A lone phenylalanine, the only aromatic side chain in the site, stood on a helical stretch of the target, a CxxC motif-containing protein from Clostridia. Around it lay a methionine, a cysteine, isoleucines and lysines, with a strand carrying serine and threonine alongside.

Target sequence: MIEKKTIICIGCPKGCSIKISHDGGSIQDISGYTCKKGLEYAQNELISPKRILTSTIKIKNGDPPLLPVKTKDAISKGKIFDCMKEICKIELQAPVALGTIVKSNIGGTGVDLVATNNISVKYAQLV

Starting design, a 65-residue minibinder: SVDDEAIELVFEAAEEGDEQGIDDEEEIEEYAKKVVNEVREKFGGKLSAEMLAYLYEKLVIMLNQ

Modelled complex:
Amino acid sequence: MIEKKTIICIGCPKGCSIKISHDGGSIQDISGYTCKKGLEYAQNELISPKRILTSTIKIKNGDPPLLPVKTKDAISKGKIFDCMKEICKIELQAPVALGTIVKSNIGGTGVDLVATNNISVKYAQLV
Amino acid sequence: SVDDEAIELVFEAAEEGDEQGIDDEEEIEEYAKKVVNEVREKFGGKLSAEMLAYLYEKLVIMLNQ
Repeated sequence: MIEKKTIICIGCPKGCSIKISHDGGSIQDISGYTCKKGLEYAQNELISPKRILTSTIKIKNGDPPLLPVKTKDAISKGKIFDCMKEICKIELQAPVALGTIVKSNIGGTGVDLVATNNISVKYAQLV
Repeated sequence: SVDDEAIELVFEAAEEGDEQGIDDEEEIEEYAKKVVNEVREKFGGKLSAEMLAYLYEKLVIMLNQ
């Protein structure tokens, strides 16, 4: 079903009124913009795909030695590689608790990376 | 370090795979296996099996986006 939406561009001080025709996130037509910034704004606002990023990070002395993590909210698909670069550089020490913020503002997205499980110390010390 | 060099190569391969439009699950797995095998051979057994599995999983994650 074709839906029509009008948005006000905030990408330039003129505030162009942009008309968008779309079908479930597939853009059919965009009009009313006066500059490239307005076009890009409309495309990003309506069809910029977002995903929850799930991955793992290395855990020293962990059992298992990998901590499952996710972004707390969906992030822009275009930020996934930047987030993954940061994730690959992270190493934490066991134990780690579920819900721990592993990295705030991952990849500059404004979204936190959080632990999705508990990780215990590998071969816990005899005490 | 060898691990850091391997990670950089995998990111370069992920960018290349994204540019090629590799987005089918089967194509992604085949591409990721190819890349990880090439990385393993490049470093002549200096990369642990754990590191190779880590690299494979990261590459699959990046291509599935």

All structures and changes in binding described here came from computational prediction, and none was measured.

The binder began with helices 1 and 3 facing the target. From helix 1, Ile7, Phe11, Ala14 and Glu15 covered the target surface between Phe81 and Cys88. From helix 3, Tyr54, Lys58, Ile61 and Met62 spanned the target's strand and helical faces, followed by the terminal Gln65. Each mutant was compared with the working design, the best one up to that point.

With F11E introduced, the predicted affinity of the binder for the target fell sharply. Phe11, on helix 1, had rested against the target's Met84, Lys85 and Cys88, whereas the mutant could not be placed reliably. A charged carboxylate was probably a poor substitute for a ring on this largely nonpolar patch, even with a lysine nearby.

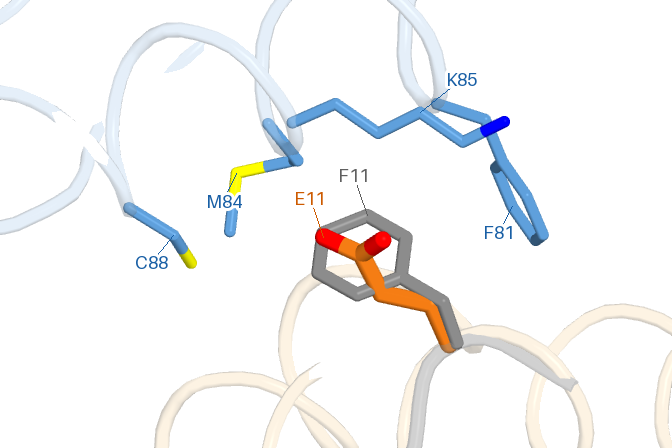
F11E overlaid on the earlier pose near target Phe81, Met84, Lys85 and Cys88, with the old side chain gray, the new one orange and target residues blue. These views use one predicted model apiece and draw its polar contacts as dashes; some don't hold up in repeat predictions, and the text doesn't count them.

In the E50D variant, predicted recognition of the target was about equal to that of the working design. Glu50, on helix 3, had only grazed the target's Pro65, and the shorter aspartate made no lasting contact. There seemed to be little to lose at this edge, and Glu50 stayed.

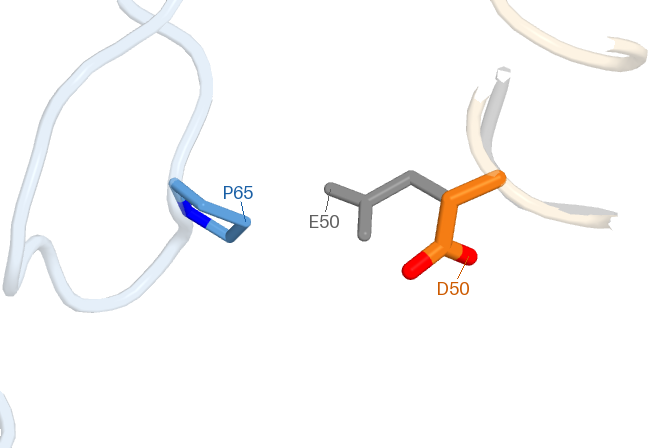
E50D beside target Pro65.

When M62N was applied, modelled binding weakened greatly. Met62, on helix 3, had lain against the target's Phe81 and Met84, and with asparagine no dependable complex emerged. A short polar amide presumably could not cover these greasy side chains as methionine had.

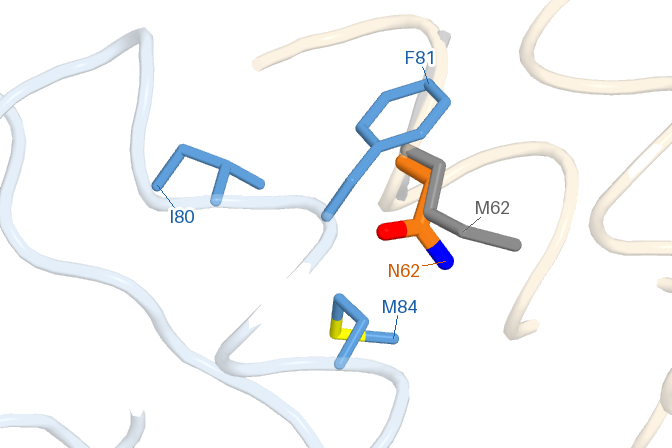
M62N overlaid on the earlier pose, with target Ile80, Phe81 and Met84.

With Y54F, binding was expected to be essentially untouched. Phenylalanine kept the contacts that Tyr54 had made from helix 3 to the target's Lys58, Leu66 and Cys88, and the binder's Glu57 newly touched target Thr56. The hydroxyl appeared dispensable in this setting, but removing it brought no gain, so tyrosine remained.

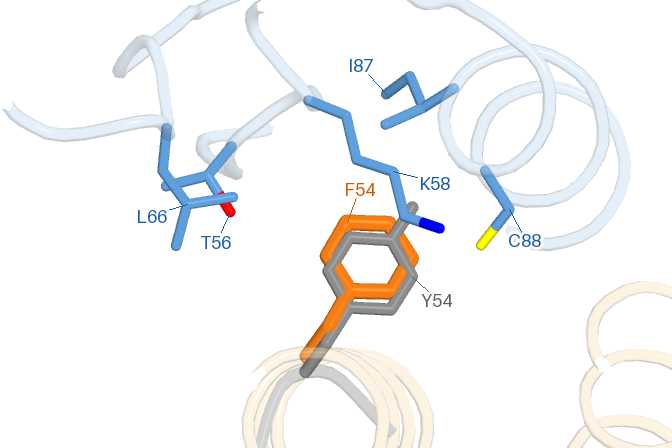
Y54F among target Thr56, Lys58, Leu66, Ile87 and Cys88.

Once K58Q was made, binding was predicted to be better. The binder's Lys58, on helix 3, had hydrogen-bonded to the target's Ser55 and Thr56, including the Thr56 backbone, while touching Met84 and Cys88. Glutamine gave up the backbone bond and kept the rest. On helix 1, Ile7 now reached target Lys89, and Glu8 formed salt bridges with target Lys85 and Lys89. A neutral amide may have suited this partly nonpolar spot better than a positive charge, and the new helix 1 contacts may also have helped. K58Q entered the working design.

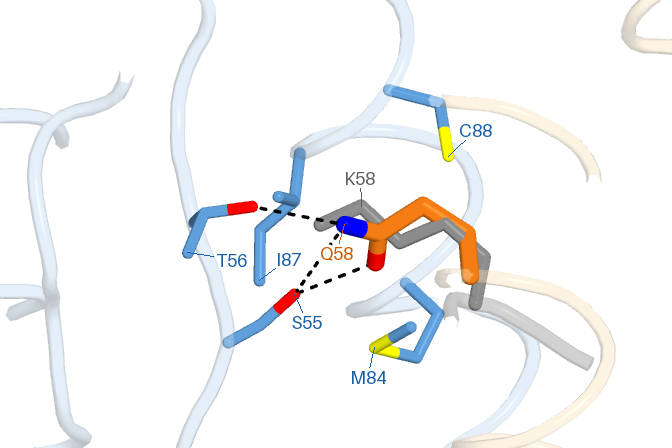
K58Q with target Ser55, Thr56, Met84, Ile87 and Cys88.

The next entry was Y54F, this time alongside Gln58, and the computed verdict was a badly impaired binder. In the new working design, Tyr54 hydrogen-bonded to the backbone of target Thr56 as well as touching Lys58, Leu66 and Cys88. The phenylalanine mutant had no trustworthy placement. The hydroxyl had apparently taken over the backbone bond that the binder's lysine once supplied, which would explain why a previously harmless change had become costly.

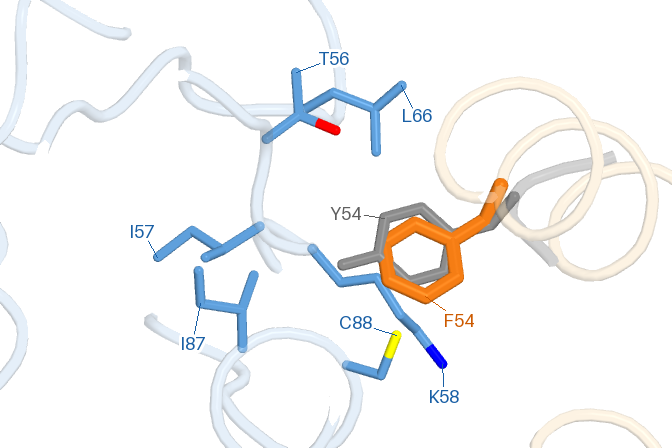
Y54F with target Thr56, Ile57, Lys58, Leu66, Ile87 and Cys88.

With Q58N introduced, predicted affinity dropped steeply. Gln58 had bridged the target's polar Ser55 and Thr56 and its nonpolar Met84 and Cys88, while asparagine left the binding mode uncertain. The amide was the same but one methylene closer to the helix, suggesting that reach mattered, as both lysine and glutamine had more of it.

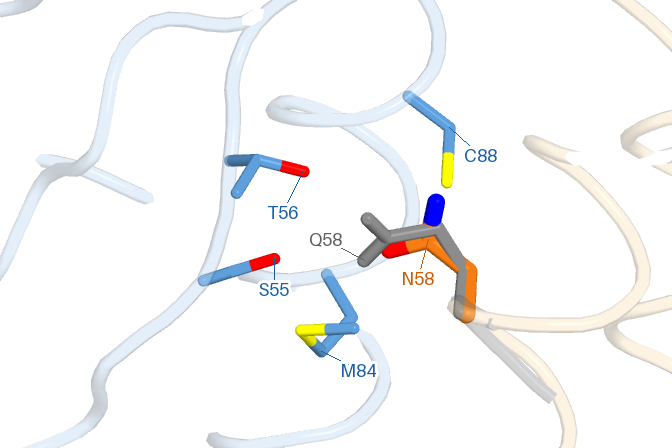
Q58N overlaid on the earlier pose, with target Ser55, Thr56, Met84 and Cys88.

In the Y54W variant, modelled recognition was far poorer than in the working design. Tyrosine's bond to the target's Thr56 backbone and its fit against Lys58, Leu66 and Cys88 gave way to an unreliable complex. Tryptophan is aromatic and can donate a hydrogen bond, but its ring was probably too broad and its donor differently placed.

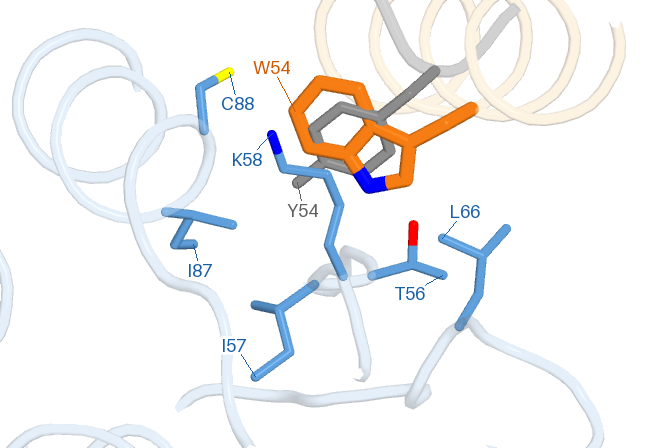
Y54W with target Thr56, Ile57, Lys58, Leu66, Ile87 and Cys88.

When A14I was applied, computed binding weakened severely. Ala14, on helix 1, had touched the target's Phe81, and the isoleucine mutant found no convincing position on the target. Extra nonpolar bulk might seem to suit a phenylalanine, but a branched side chain may have crowded a gap that only had room for a methyl group.

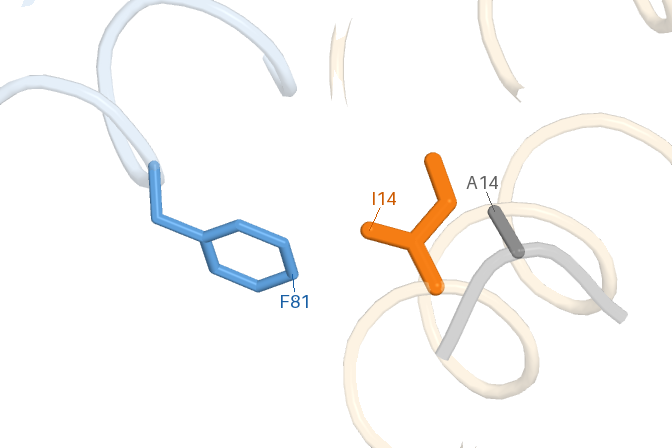
A14I beside target Phe81.

With Y54M, binding was expected to be heavily compromised. Where Tyr54 had joined the target's Thr56 backbone to the patch around Leu66 and Cys88, methionine yielded no credible arrangement. It offered nonpolar surface but neither a rigid ring nor a hydrogen-bond donor, so greasiness alone seemed insufficient.

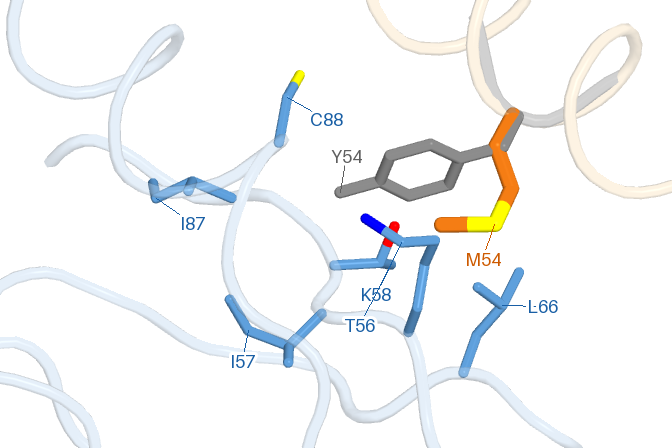
Y54M overlaid on the earlier pose, with target Thr56, Ile57, Lys58, Leu66, Ile87 and Cys88.

Once Q65D was made, binding was predicted to be much poorer. The binder's terminal Gln65 had hydrogen-bonded through its backbone to the target's Arg51 and Lys77 and had leaned on Ile80. The aspartate mutant could not be positioned with confidence. A short, charged side chain may have sat badly against Ile80, although the contacts explained little here, since aspartate retains the same backbone.

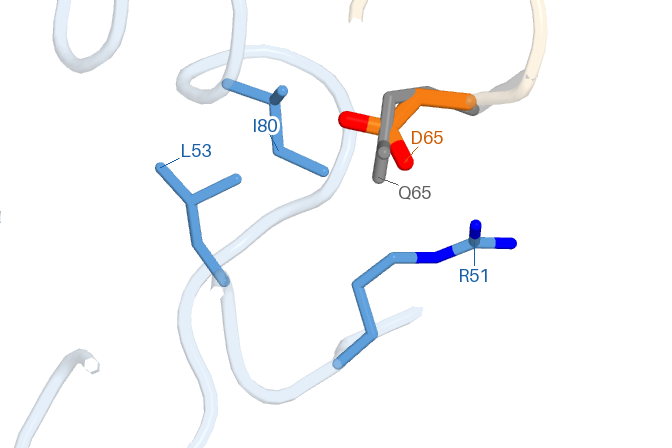
Q65D overlaid on the earlier pose, with target Arg51, Leu53 and Ile80.

The next entry was M62Y, and the computed verdict was a greatly improved binder. Tyrosine kept methionine's contacts with the target's Phe81 and Met84 and extended them to Ile80. Elsewhere, the binder's Ala14 lost touch with Phe81, and Gln65 lost its backbone bond to Lys77. Wider coverage of the nonpolar patch by an aromatic ring probably outweighed these losses, consistent with the poor showing of the small, polar asparagine. M62Y joined K58Q in the working design.

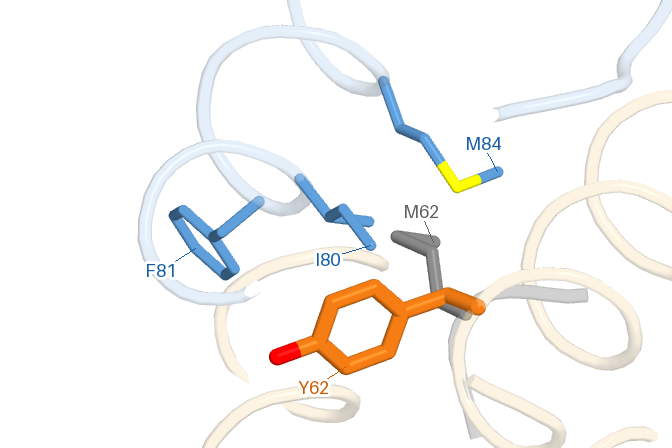
M62Y against target Ile80, Phe81 and Met84.

With Y54R introduced, predicted affinity fell a long way. Tyr54 had been nestled among the target's Thr56, Lys58, Leu66 and Cys88, still bonded to the Thr56 backbone, and no secure complex was found with arginine. Arginine can donate hydrogen bonds, but it would bring a flexible, positively charged side chain next to the target's Lys58 and Leu66, probably an unfavorable trade.

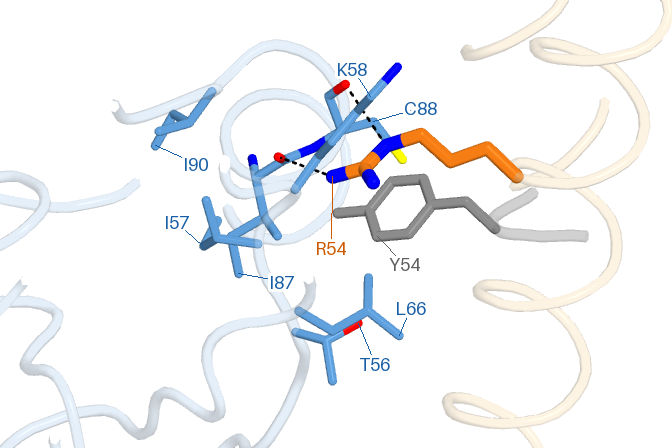
Y54R with target Thr56, Ile57, Lys58, Leu66, Ile87, Cys88 and Ile90.

In the F11W variant, modelled recognition roughly matched that of the working design. Phe11 by now touched the target's Phe81 along with Met84, Lys85 and Cys88, and tryptophan met the same residues. This patch appeared to accept a larger ring without rewarding it, so Phe11 was retained.

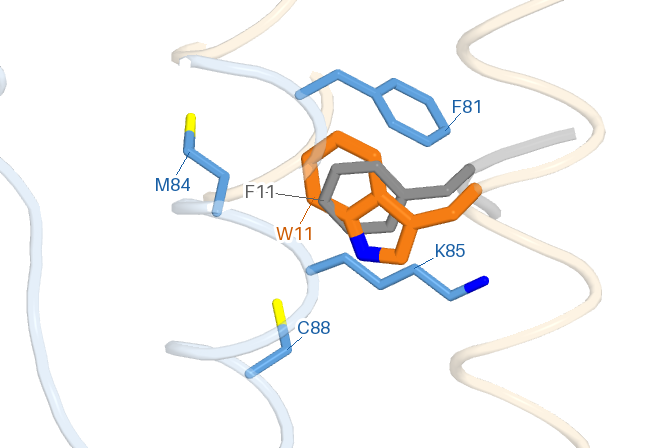
F11W against target Phe81, Met84, Lys85 and Cys88.

When F11V was applied, computed binding weakened drastically. The ring of Phe11 had stretched across the target from Phe81 to Cys88, whereas valine left the binder without a well-defined placement. Together with the glutamate and tryptophan mutants, this suggested that the position needed a broad nonpolar surface, which valine was too small to give.

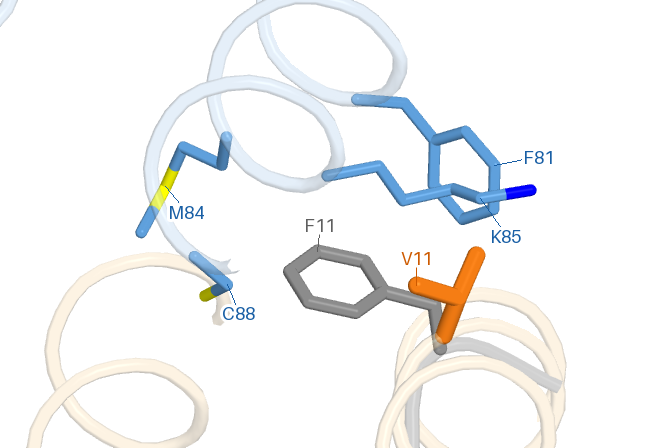
F11V overlaid on the earlier pose, with target Phe81, Met84, Lys85 and Cys88.

With E8I, binding was expected to suffer greatly. Glu8, on helix 1, had formed salt bridges with the target's Lys85 and Lys89, and isoleucine held no steady contact at all. The binder's Ile7 also parted from Lys89, and Gln65 from Ile80. Losing the charge pairing probably loosened the interface beyond the changed position.

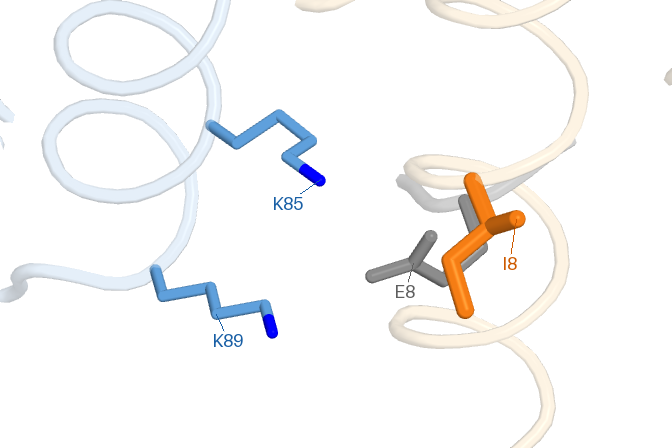
E8I near target Lys85 and Lys89.

Once Y54H was made, binding was predicted to be far poorer. Histidine kept the hydrogen bond to the target's Thr56 backbone and the contact with Lys58, but lost tyrosine's packing against Thr56, Leu66 and Cys88. The bond alone was evidently not enough, and the smaller, more polar ring seemed unable to fill the space.

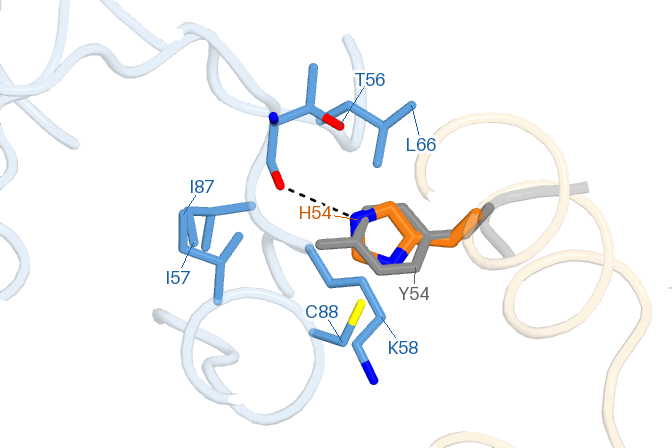
Y54H with target Thr56, Ile57, Lys58, Leu66, Ile87 and Cys88.

The best design overall carried K58Q and M62Y. It was predicted to bind far better than the starting design, with a confidently modelled interface.

Final design: SVDDEAIELVFEAAEEGDEQGIDDEEEIEEYAKKVVNEVREKFGGKLSAEMLAYLYEQLVIYLNQ

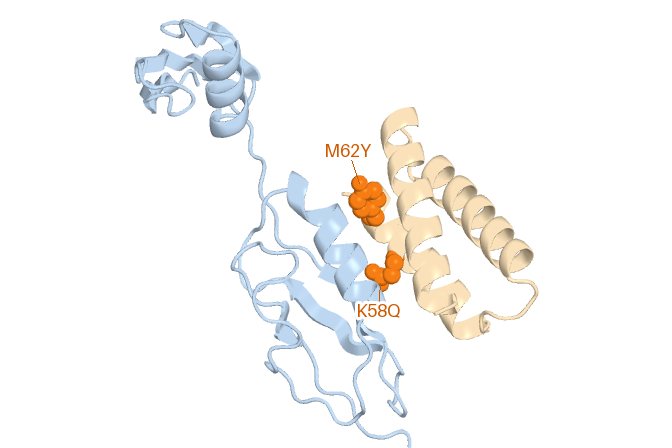
The final complex, with the target pale blue, the binder pale orange and the side chains that differ from the start as orange spheres.

The predictions favored a binder that covered the target's Ile80, Phe81, Met84 and Cys88 with aromatic side chains and met the polar groups on either side. Binder position 11 needed a large ring, with phenylalanine and tryptophan about equal, and position 62 did best with tyrosine. Toward the target's strand, position 58 favored glutamine, neutral and long enough to bond with Ser55 and Thr56. With that glutamine present, position 54 accepted only tyrosine among the residues tried, apparently because it both bonded to the Thr56 backbone and reached Leu66 and Cys88. Position 8 favored glutamate opposite the target's Lys85 and Lys89. The binder's Ile7, Glu15 and Ile61 also made contact but were never varied, while position 50 was indifferent to a shorter acid.

The changes to avoid, by these predictions, were small or polar replacements at binder positions 11 and 62, a shorter amide at 58, loss of the acid at 8, branched bulk at 14 and aspartate at 65. Tolerance also depended on the neighbors, since the Tyr54 hydroxyl looked optional beside the binder's Lys58 and essential beside Gln58.